Researcher: The target is an RIIa domain-containing protein from Saprolegniaceae.

Target sequence: MNSGSNATTSRELLKMTTDDYLERTQATLLLEEAITHLVENRPEEPLVFLTKHFKMLSGDFSAVETSAHYVLASTRLSNPAFDDNMVLAYQALLGKDHEHVSMSNFQRVLELVNQELPSAHASRLNTHLINTSALPKTPGVGYVKFKEAMELCIYYDALLAQAEDLFLSIDTGSTGEVKCSALLGAIEAAQATRKTSVTILLKVRDSFDSTKDASAAVTLPAFLDRVQDIVFNA

Starting minibinder: MEKILDRLQKKFRDADSDYLDEVEVIFEALEAMIKEAKDKGDSKKELYKSLAKNLAKMDKDPDKFFERYPDRRDDKEDRLEDKD

The predicted pose of the binder on its target:
Amino acid sequence: MNSGSNATTSRELLKMTTDDYLERTQATLLLEEAITHLVENRPEEPLVFLTKHFKMLSGDFSAVETSAHYVLASTRLSNPAFDDNMVLAYQALLGKDHEHVSMSNFQRVLELVNQELPSAHASRLNTHLINTSALPKTPGVGYVKFKEAMELCIYYDALLAQAEDLFLSIDTGSTGEVKCSALLGAIEAAQATRKTSVTILLKVRDSFDSTKDASAAVTLPAFLDRVQDIVFNA
Amino acid sequence: MEKILDRLQKKFRDADSDYLDEVEVIFEALEAMIKEAKDKGDSKKELYKSLAKNLAKMDKDPDKFFERYPDRRDDKEDRLEDKD
Repeated sequence: MNSGSNATTSRELLKMTTDDYLERTQATLLLEEAITHLVENRPEEPLVFLTKHFKMLSGDFSAVETSAHYVLASTRLSNPAFDDNMVLAYQALLGKDHEHVSMSNFQRVLELVNQELPSAHASRLNTHLINTSALPKTPGVGYVKFKEAMELCIYYDALLAQAEDLFLSIDTGSTGEVKCSALLGAIEAAQATRKTSVTILLKVRDSFDSTKDASAAVTLPAFLDRVQDIVFNA
Repeated sequence: MEKILDRLQKKFRDADSDYLDEVEVIFEALEAMIKEAKDKGDSKKELYKSLAKNLAKMDKDPDKFFERYPDRRDDKEDRLEDKD
């Protein structure tokens, strides 16, 4: 516990003005950074976010826990803070003399993110990402692949829900089938109103051969299978 | 500490005022916790452990938390007072 015999004693800290205490402990700077993260990320549970953030600052977090904290800080890909968070998450895992994150730490962060964002597909996602994110001839994961993996973990369930909602919006008769051309047109229309997950749906659109498939019927399971194929085989 | 709040209010002056009100309440609670930590002579690490612990208590039971750390503005009035 606190043995109290170090450079600055509790008695010295008790004698300081509040402003001097804040400067000596760097509390003002770190508080400003924490509140800035809160305002920029707008987490759904602000007190949970701040609790974790101050645990991290107190030294209670491992590198892996620190990385997962930043990955989960914002759920909105369009928020500029998300890009900054991914840099911080990657840097938290980087060793002093390493250019790339180790596969072991990458797997550990994926596991923590999966625990916080449980999905029916989380084990398959993690296995896929572990198998496909490694650099070709160097052990480890580069930043670009790291960021892409975390994006997918965060938004996979939302992607499937978006695809289902899009399909059902076209299937007004509840027949279970839609024309491929109607589905492709709806994907194009959706890109104007949403940024999240639209890139993958555009890849799904492009995977259809419009000259052969235009009038063909597409079922909801077949559409969702195509979305999953794009995610896992692209 | 008031400078931090002023900068945030200026930065988000034309934005979501309800969210900024919540952030302000949290910030004032943090000020009170820091003052208590200073009065105890807490080191930097002890301070941040205490902040994390108290924020978790605030999340779990806000009413009990504010009995210990009264809001220097209107003390949690909007959360406890529901006349309508």

All structures and outcomes here are computed predictions, and none has been measured.

The first step mutates the binder with Lys11Thr, Lys38Tyr and Leu47Gln. Lys38 hydrogen-bonds to the target backbone at Leu14 and Met16, while the other two only graze the target. What happens?

Modeller: The score hardly moves, so the starting design remains the template. The pose shifts: Thr11 reaches target Val39 and Arg42, and Tyr38 moves to target Glu23. Gains may offset losses.

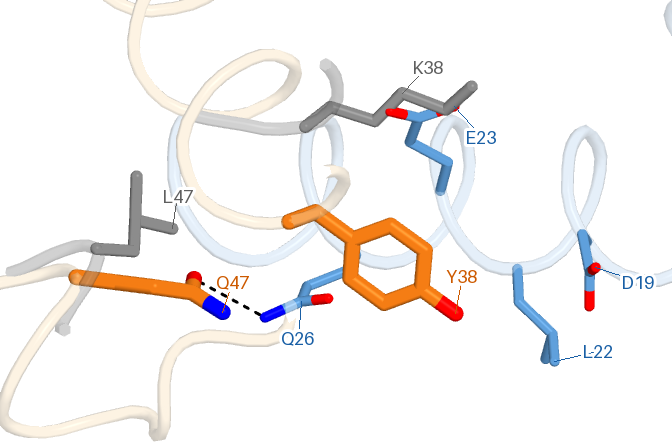
Lys38Tyr and Leu47Gln near target Leu22, Glu23 and Gln26, with the old binder overlaid on the new pose (old side chains gray, new orange, target blue). Here and below, any dashes link polar atoms that lie close in one sampled model; the discussion ignores those that don't recur across predictions.

Researcher: What about Lys38Tyr with Asp82Phe, in a loop without steady target contact?

Modeller: That ranks worse. Tyr38 keeps the bond to target Met16 but not Leu14, and binder Gly41 loses target Ser10. This edge may loosen, though step 1 tolerated the tyrosine.

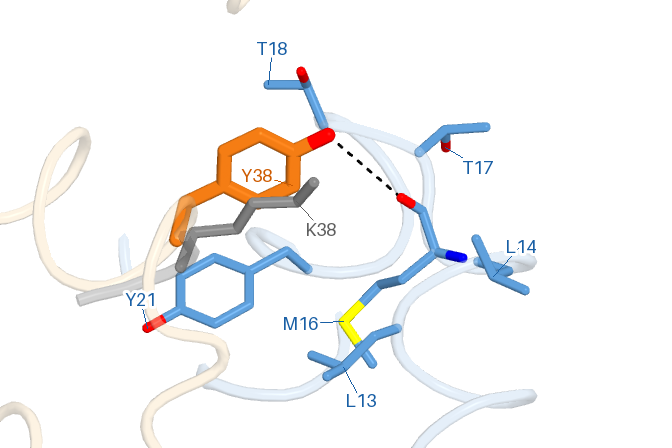
Lys38Tyr beside target Leu14, Met16 and Tyr21.

Researcher: Next come Asp16Glu, Leu51Lys and Met58Ala. Asp16 brushes target Arg42, Leu51 rests on target Phe54, and Met58 on target Leu47.

Modeller: Predicted affinity is far lower, and no reliable pose emerges. A charge against Phe54 and reduced cover for Leu47 are both plausible causes.

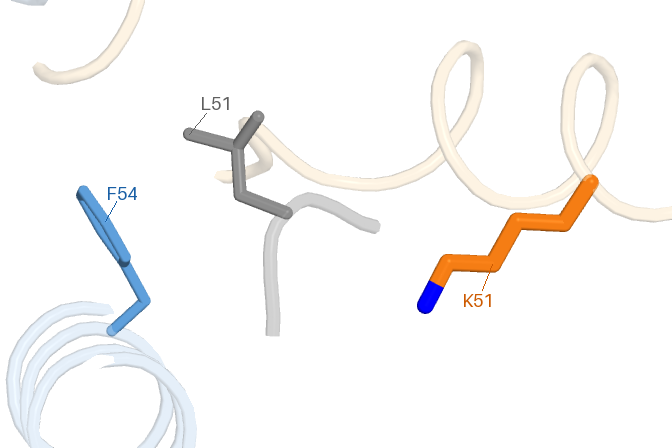
Leu51Lys by target Phe54, overlaid on the earlier pose.

Researcher: And Leu51Val at that same phenylalanine, with Asp39Glu, which skims target Leu14?

Modeller: The pair is predicted to be tolerated, without displacing the template. Both contacts persist, suggesting that a smaller hydrophobic side chain suffices against Phe54.

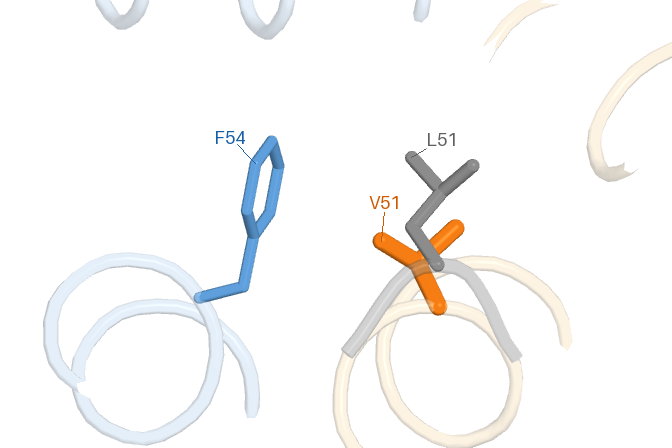
Leu51Val against target Phe54.

Researcher: Take Val23Thr and Lys38Phe. Val23 touches target Leu38 and Val39, and Lys38 makes those backbone bonds.

Modeller: The modelled interface deteriorates. Thr23 loses target Val39, and Phe38 lies along target Met16 to Tyr21 without hydrogen bonds. Either a hydroxyl on a greasy patch or the missing donor could be responsible.

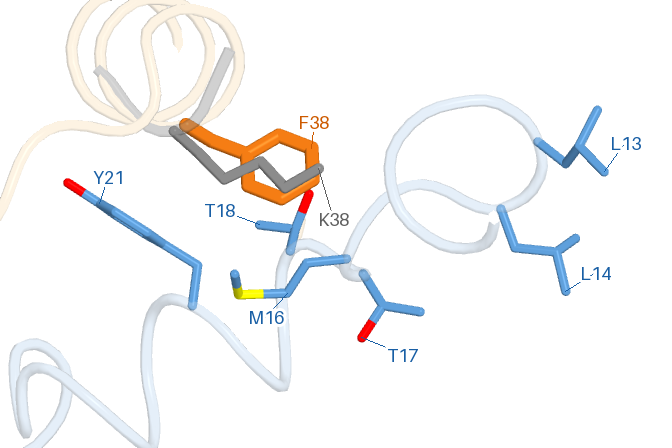
Lys38Phe beside target Met16, Thr17, Thr18 and Tyr21.

Researcher: How do Met1Lys, Arg7Tyr and Tyr19Phe fare? Met1 touches target Leu22, Arg7 forms a salt bridge with target Glu32, and Tyr19 bonds to the backbone of target Leu38.

Modeller: They are inferior by the score. Lys1 disengages, Tyr7 rests on target Thr36, and Phe19 touches target Val39 and Arg42. The new packing probably cannot replace the lost salt bridge and hydrogen bond.

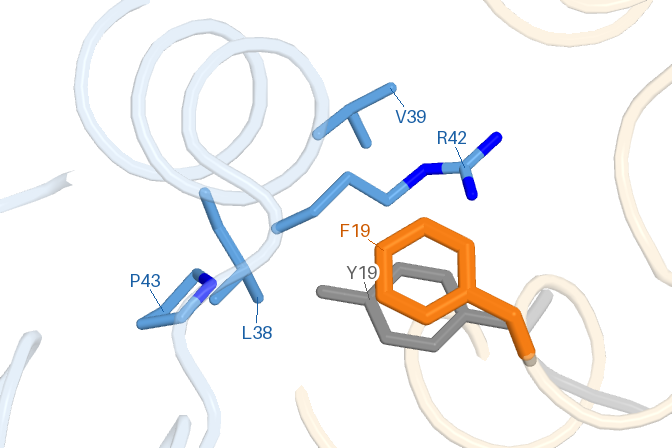
Tyr19Phe near target Leu38, Val39 and Arg42.

Researcher: Consider Lys40Arg, at the fringe of target Leu14, and Asp59Glu, which leans on target Leu47.

Modeller: The ranking is essentially unchanged, as is the template. Arg40 has no lasting contact, while the longer Glu59 also reaches target Val48. Both keep their charge, which may explain the indifference.

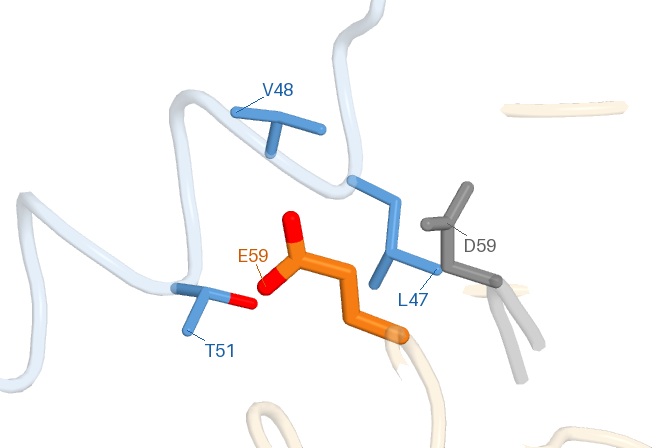
Asp59Glu beside target Leu47 and Val48.

Researcher: Now Met1Val, Leu30Lys and Lys38Arg. Met1 meets target Leu22, Leu30 sits against target Leu31, and Lys38 holds the backbone of target Leu14 and Met16.

Modeller: These are predicted to be severely damaging, leaving no dependable pose. Burying a lysine against Leu31 is a likely cause, but it is not isolated.

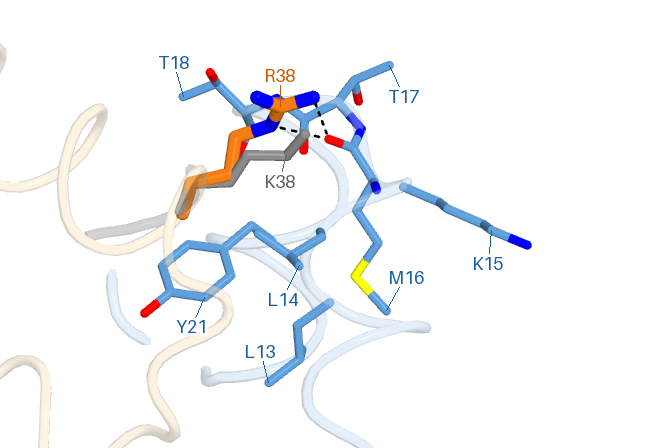
Lys38Arg near target Leu14, Met16 and Tyr21.

Researcher: What of Ile26Trp and Glu46Ser? Ile26 contacts target Leu47, and Glu46 has no steady partner.

Modeller: Predicted affinity is lower. Trp26 spreads across target Leu38, Pro46, Leu47 and Leu50, but binder Tyr48 loses target Phe54, and Ala52 and Ala56 lose target Thr51. The large ring may push the binder's third helix aside.

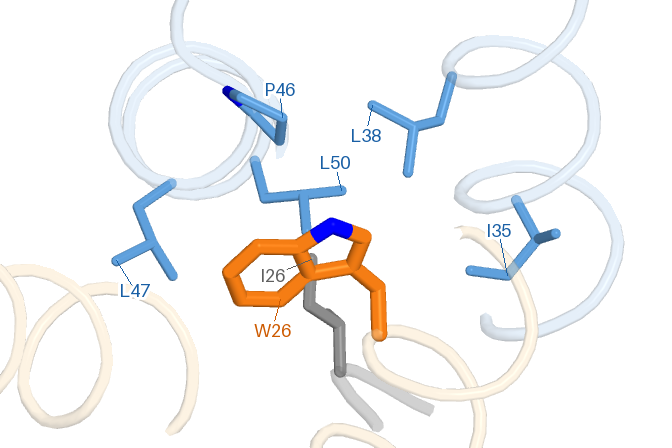
Ile26Trp among target Leu38, Pro46, Leu47 and Leu50.

Researcher: Then Phe27Tyr, Asp39Arg and Leu47Val. Phe27 lies on target Leu31, Asp39 grazes target Leu14, and Leu47 grazes target Tyr21, Thr25 and Ala27.

Modeller: They rank about level, so the template stays. In a shifted pose, Tyr27 adds target Ile35 and Val47 finds target Leu30, perhaps compensating for the backbone bonds that binder Lys38 loses.

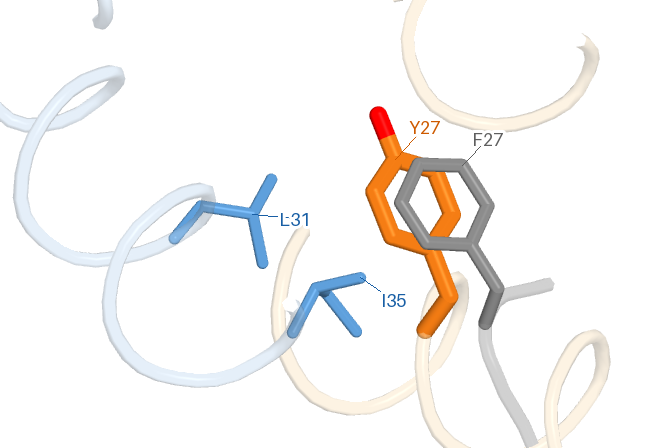
Phe27Tyr beside target Leu31 and Ile35.

Researcher: What about Phe12Tyr and Phe27Ile, where the old rings touch target Val39 and Leu31 respectively?

Modeller: The modelled interface improves, and this becomes the template. Tyr12 keeps Val39 and hydrogen-bonds to target Glu40, while Ile27 moves onto target Ile35. The added hydroxyl or a better aliphatic fit could account for it.

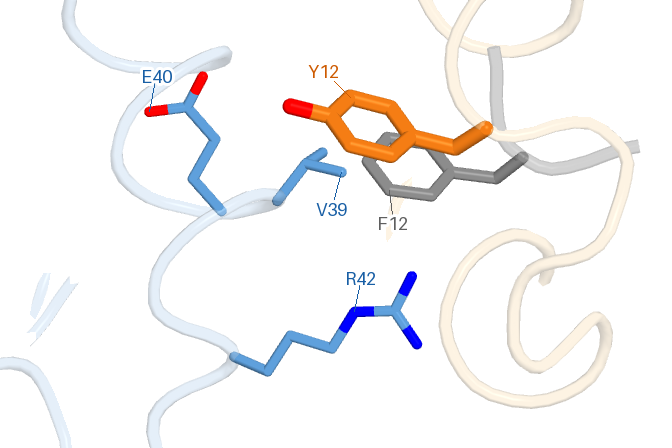
Phe12Tyr near target Val39 and Glu40.

Researcher: On that template, take Tyr19Trp, Leu51Val and Ala52Leu. Tyr19 now touches target Arg42 and Pro46 and bonds to the Pro43 backbone. The other two contact target Phe54.

Modeller: This ranks far worse, although Trp19 adds target Leu38 and Leu52 adds target Lys55. Binder Lys11 and Tyr12 lose their polar links to target Glu40. Since Val51 was tolerated earlier, bulk at 19 or 52 is the likelier cause.

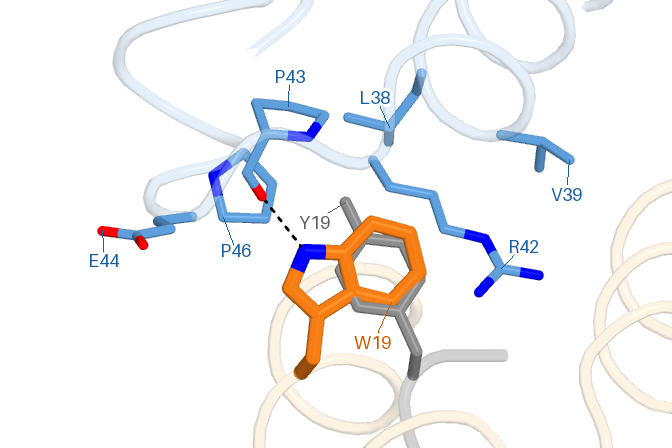
Tyr19Trp among target Leu38, Arg42, Pro43 and Pro46.

Researcher: And Ala37Arg, just within reach of target Tyr21, with Leu51Phe, on target Phe54?

Modeller: The result is inferior by the score. Arg37 stays marginal, and Phe51 adds target Leu31. Crowding is possible, but the contacts offer no clear explanation.

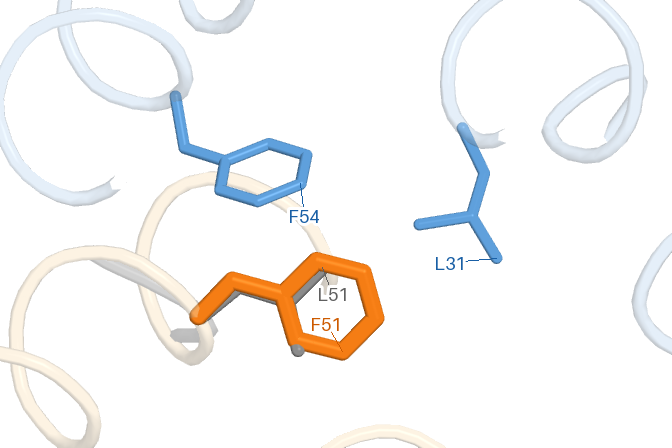
Leu51Phe by target Leu31 and Phe54.

Researcher: Next are Val23Leu, Tyr48Leu and Leu51Val. Val23 touches target Leu38 and Val39. Tyr48 meets target Leu30, Phe54, Leu57 and Ser58, and Leu51 shares Phe54.

Modeller: Predicted affinity is higher, making this the template. Leu48 and Val51 retain those partners, Leu23 keeps Leu38, and binder Ile4 gains target Thr28 and Leu31. Trimmer side chains at 48 and 51 may seat the helices better, though no mutation is isolated. Binder Tyr12 loses its Glu40 bond, so that seems dispensable.

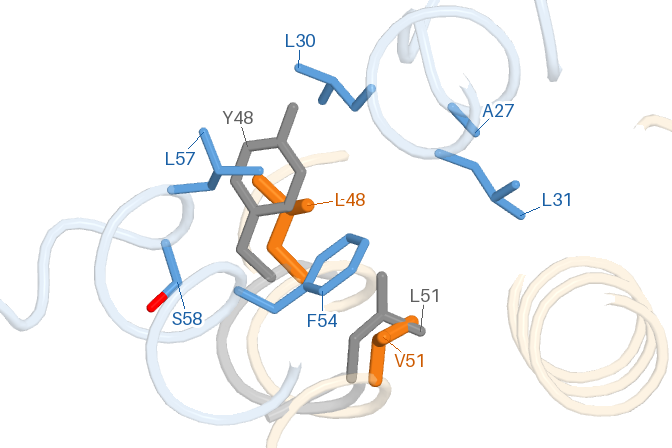
Tyr48Leu and Leu51Val near target Leu30, Phe54, Leu57 and Ser58.

Researcher: How about Ala15Leu and Ala56Val? Ala15 brushes target Arg42, and the backbone of Ala56 bonds to target Thr51.

Modeller: They are predicted to be tolerated but are not carried forward. Leu15 remains peripheral, and Val56 swaps the bond for packing on Thr51, apparently an even trade.

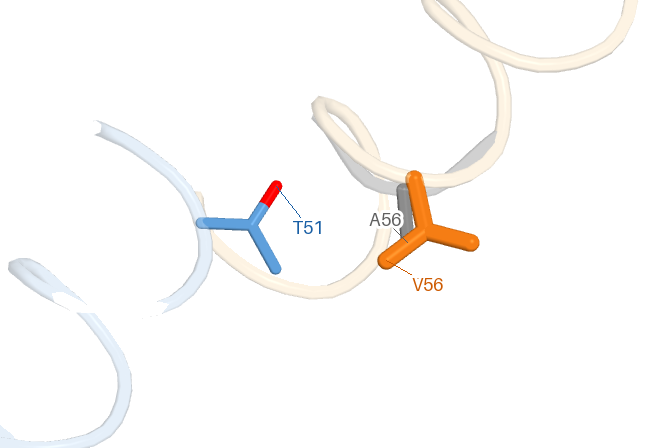
Ala56Val beside target Thr51.

Researcher: Consider Lys38Tyr with Lys44Gln. Lys38 still bonds to target Leu14 and Met16, while Lys44 touches target Thr25 and bonds to Gln26.

Modeller: The score is similar, and the template stands. Tyr38 gives up Leu14 but adds packing on target Thr17 and Thr18. Gln44 gains a bond to the Thr25 backbone, which may help balance the loss.

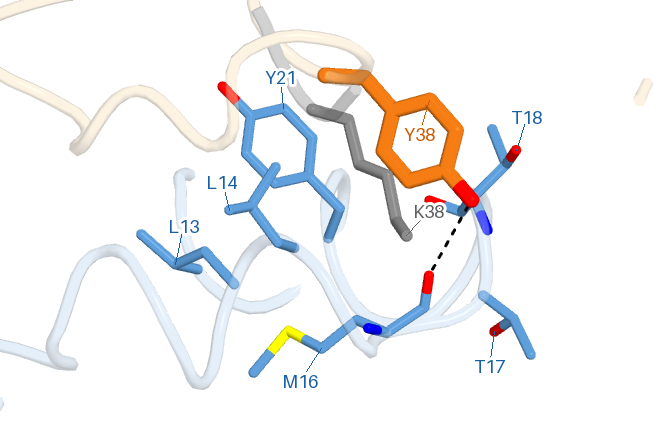
Lys38Tyr along target Met16, Thr17, Thr18 and Tyr21.

Researcher: What about Tyr12Leu and Gly41Ile? Tyr12 rests on target Val39, and the backbone of Gly41 bonds to target Ser10.

Modeller: The design ranks much worse, with no trustworthy pose. The loop may need glycine's flexibility, although losing the ring at 12 could also matter.

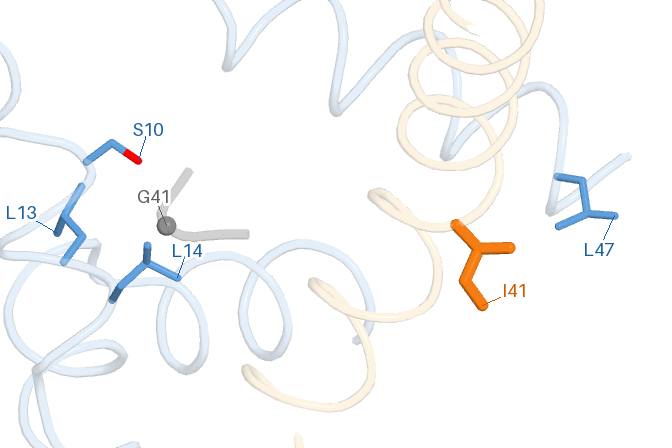
Gly41Ile near target Ser10, Leu13 and Leu14, overlaid on the earlier pose.

Researcher: And Lys38Tyr and Lys44Gln, at the same target Met16 and Thr25 sites, together with Asp82Phe in the unengaged loop?

Modeller: Predicted affinity is about unchanged, so the template stays. Tyr38 bonds to the target backbone at Met16 and Thr18, and Phe82 finds no partner. Comparison with step 16 suggests that Asp82Phe does little here.

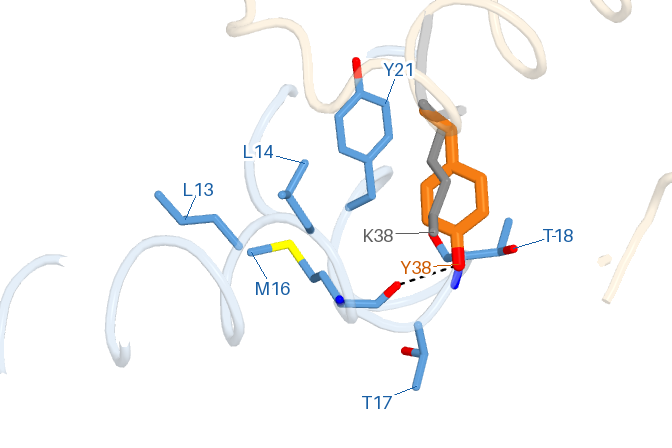
Lys38Tyr near target Met16, Thr18 and Tyr21.

Researcher: Which design is best overall?

Modeller: The template from step 14, carrying Phe12Tyr, Val23Leu, Phe27Ile, Tyr48Leu and Leu51Val. It ranks above the start and has a confidently predicted interface.

Final sequence: MEKILDRLQKKYRDADSDYLDELEVIIEALEAMIKEAKDKGDSKKELLKSVAKNLAKMDKDPDKFFERYPDRRDDKEDRLEDKD

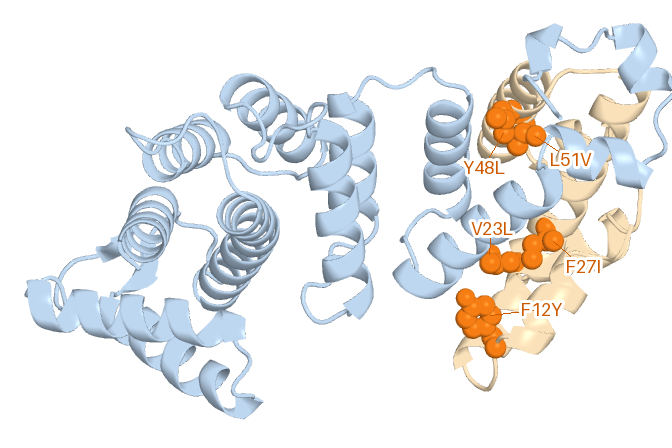
The final complex, with the target pale blue, the binder pale orange and the changed side chains as orange spheres.

Researcher: What does this target want from a binder?

Modeller: The predictions favor moderately sized aliphatic side chains over its hydrophobic helices. Binder Leu23, Ile26, Ile27 and Leu30 cover target Leu38, Leu47, Ile35 and Leu31. Binder Leu48, Val51, Ala52 and Leu55 gather around target Phe54, and Met58 covers target Leu47.

At the rim, they favor binder tyrosines at 12 and 19 near target Val39, Arg7 opposite target Glu32, and glycine at 41. Binder positions 38 and 44 suit hydrogen-bond donors, with tyrosine and glutamine tolerated together in place of the lysines.

The changes to avoid are lysine at binder 30 or 51 and extra bulk at 19, 26, 41, 51 or 52. Each came with other mutations, so the individual blame is inferred. Several of those designs gain contacts yet rank worse, suggesting that fit matters more than reach.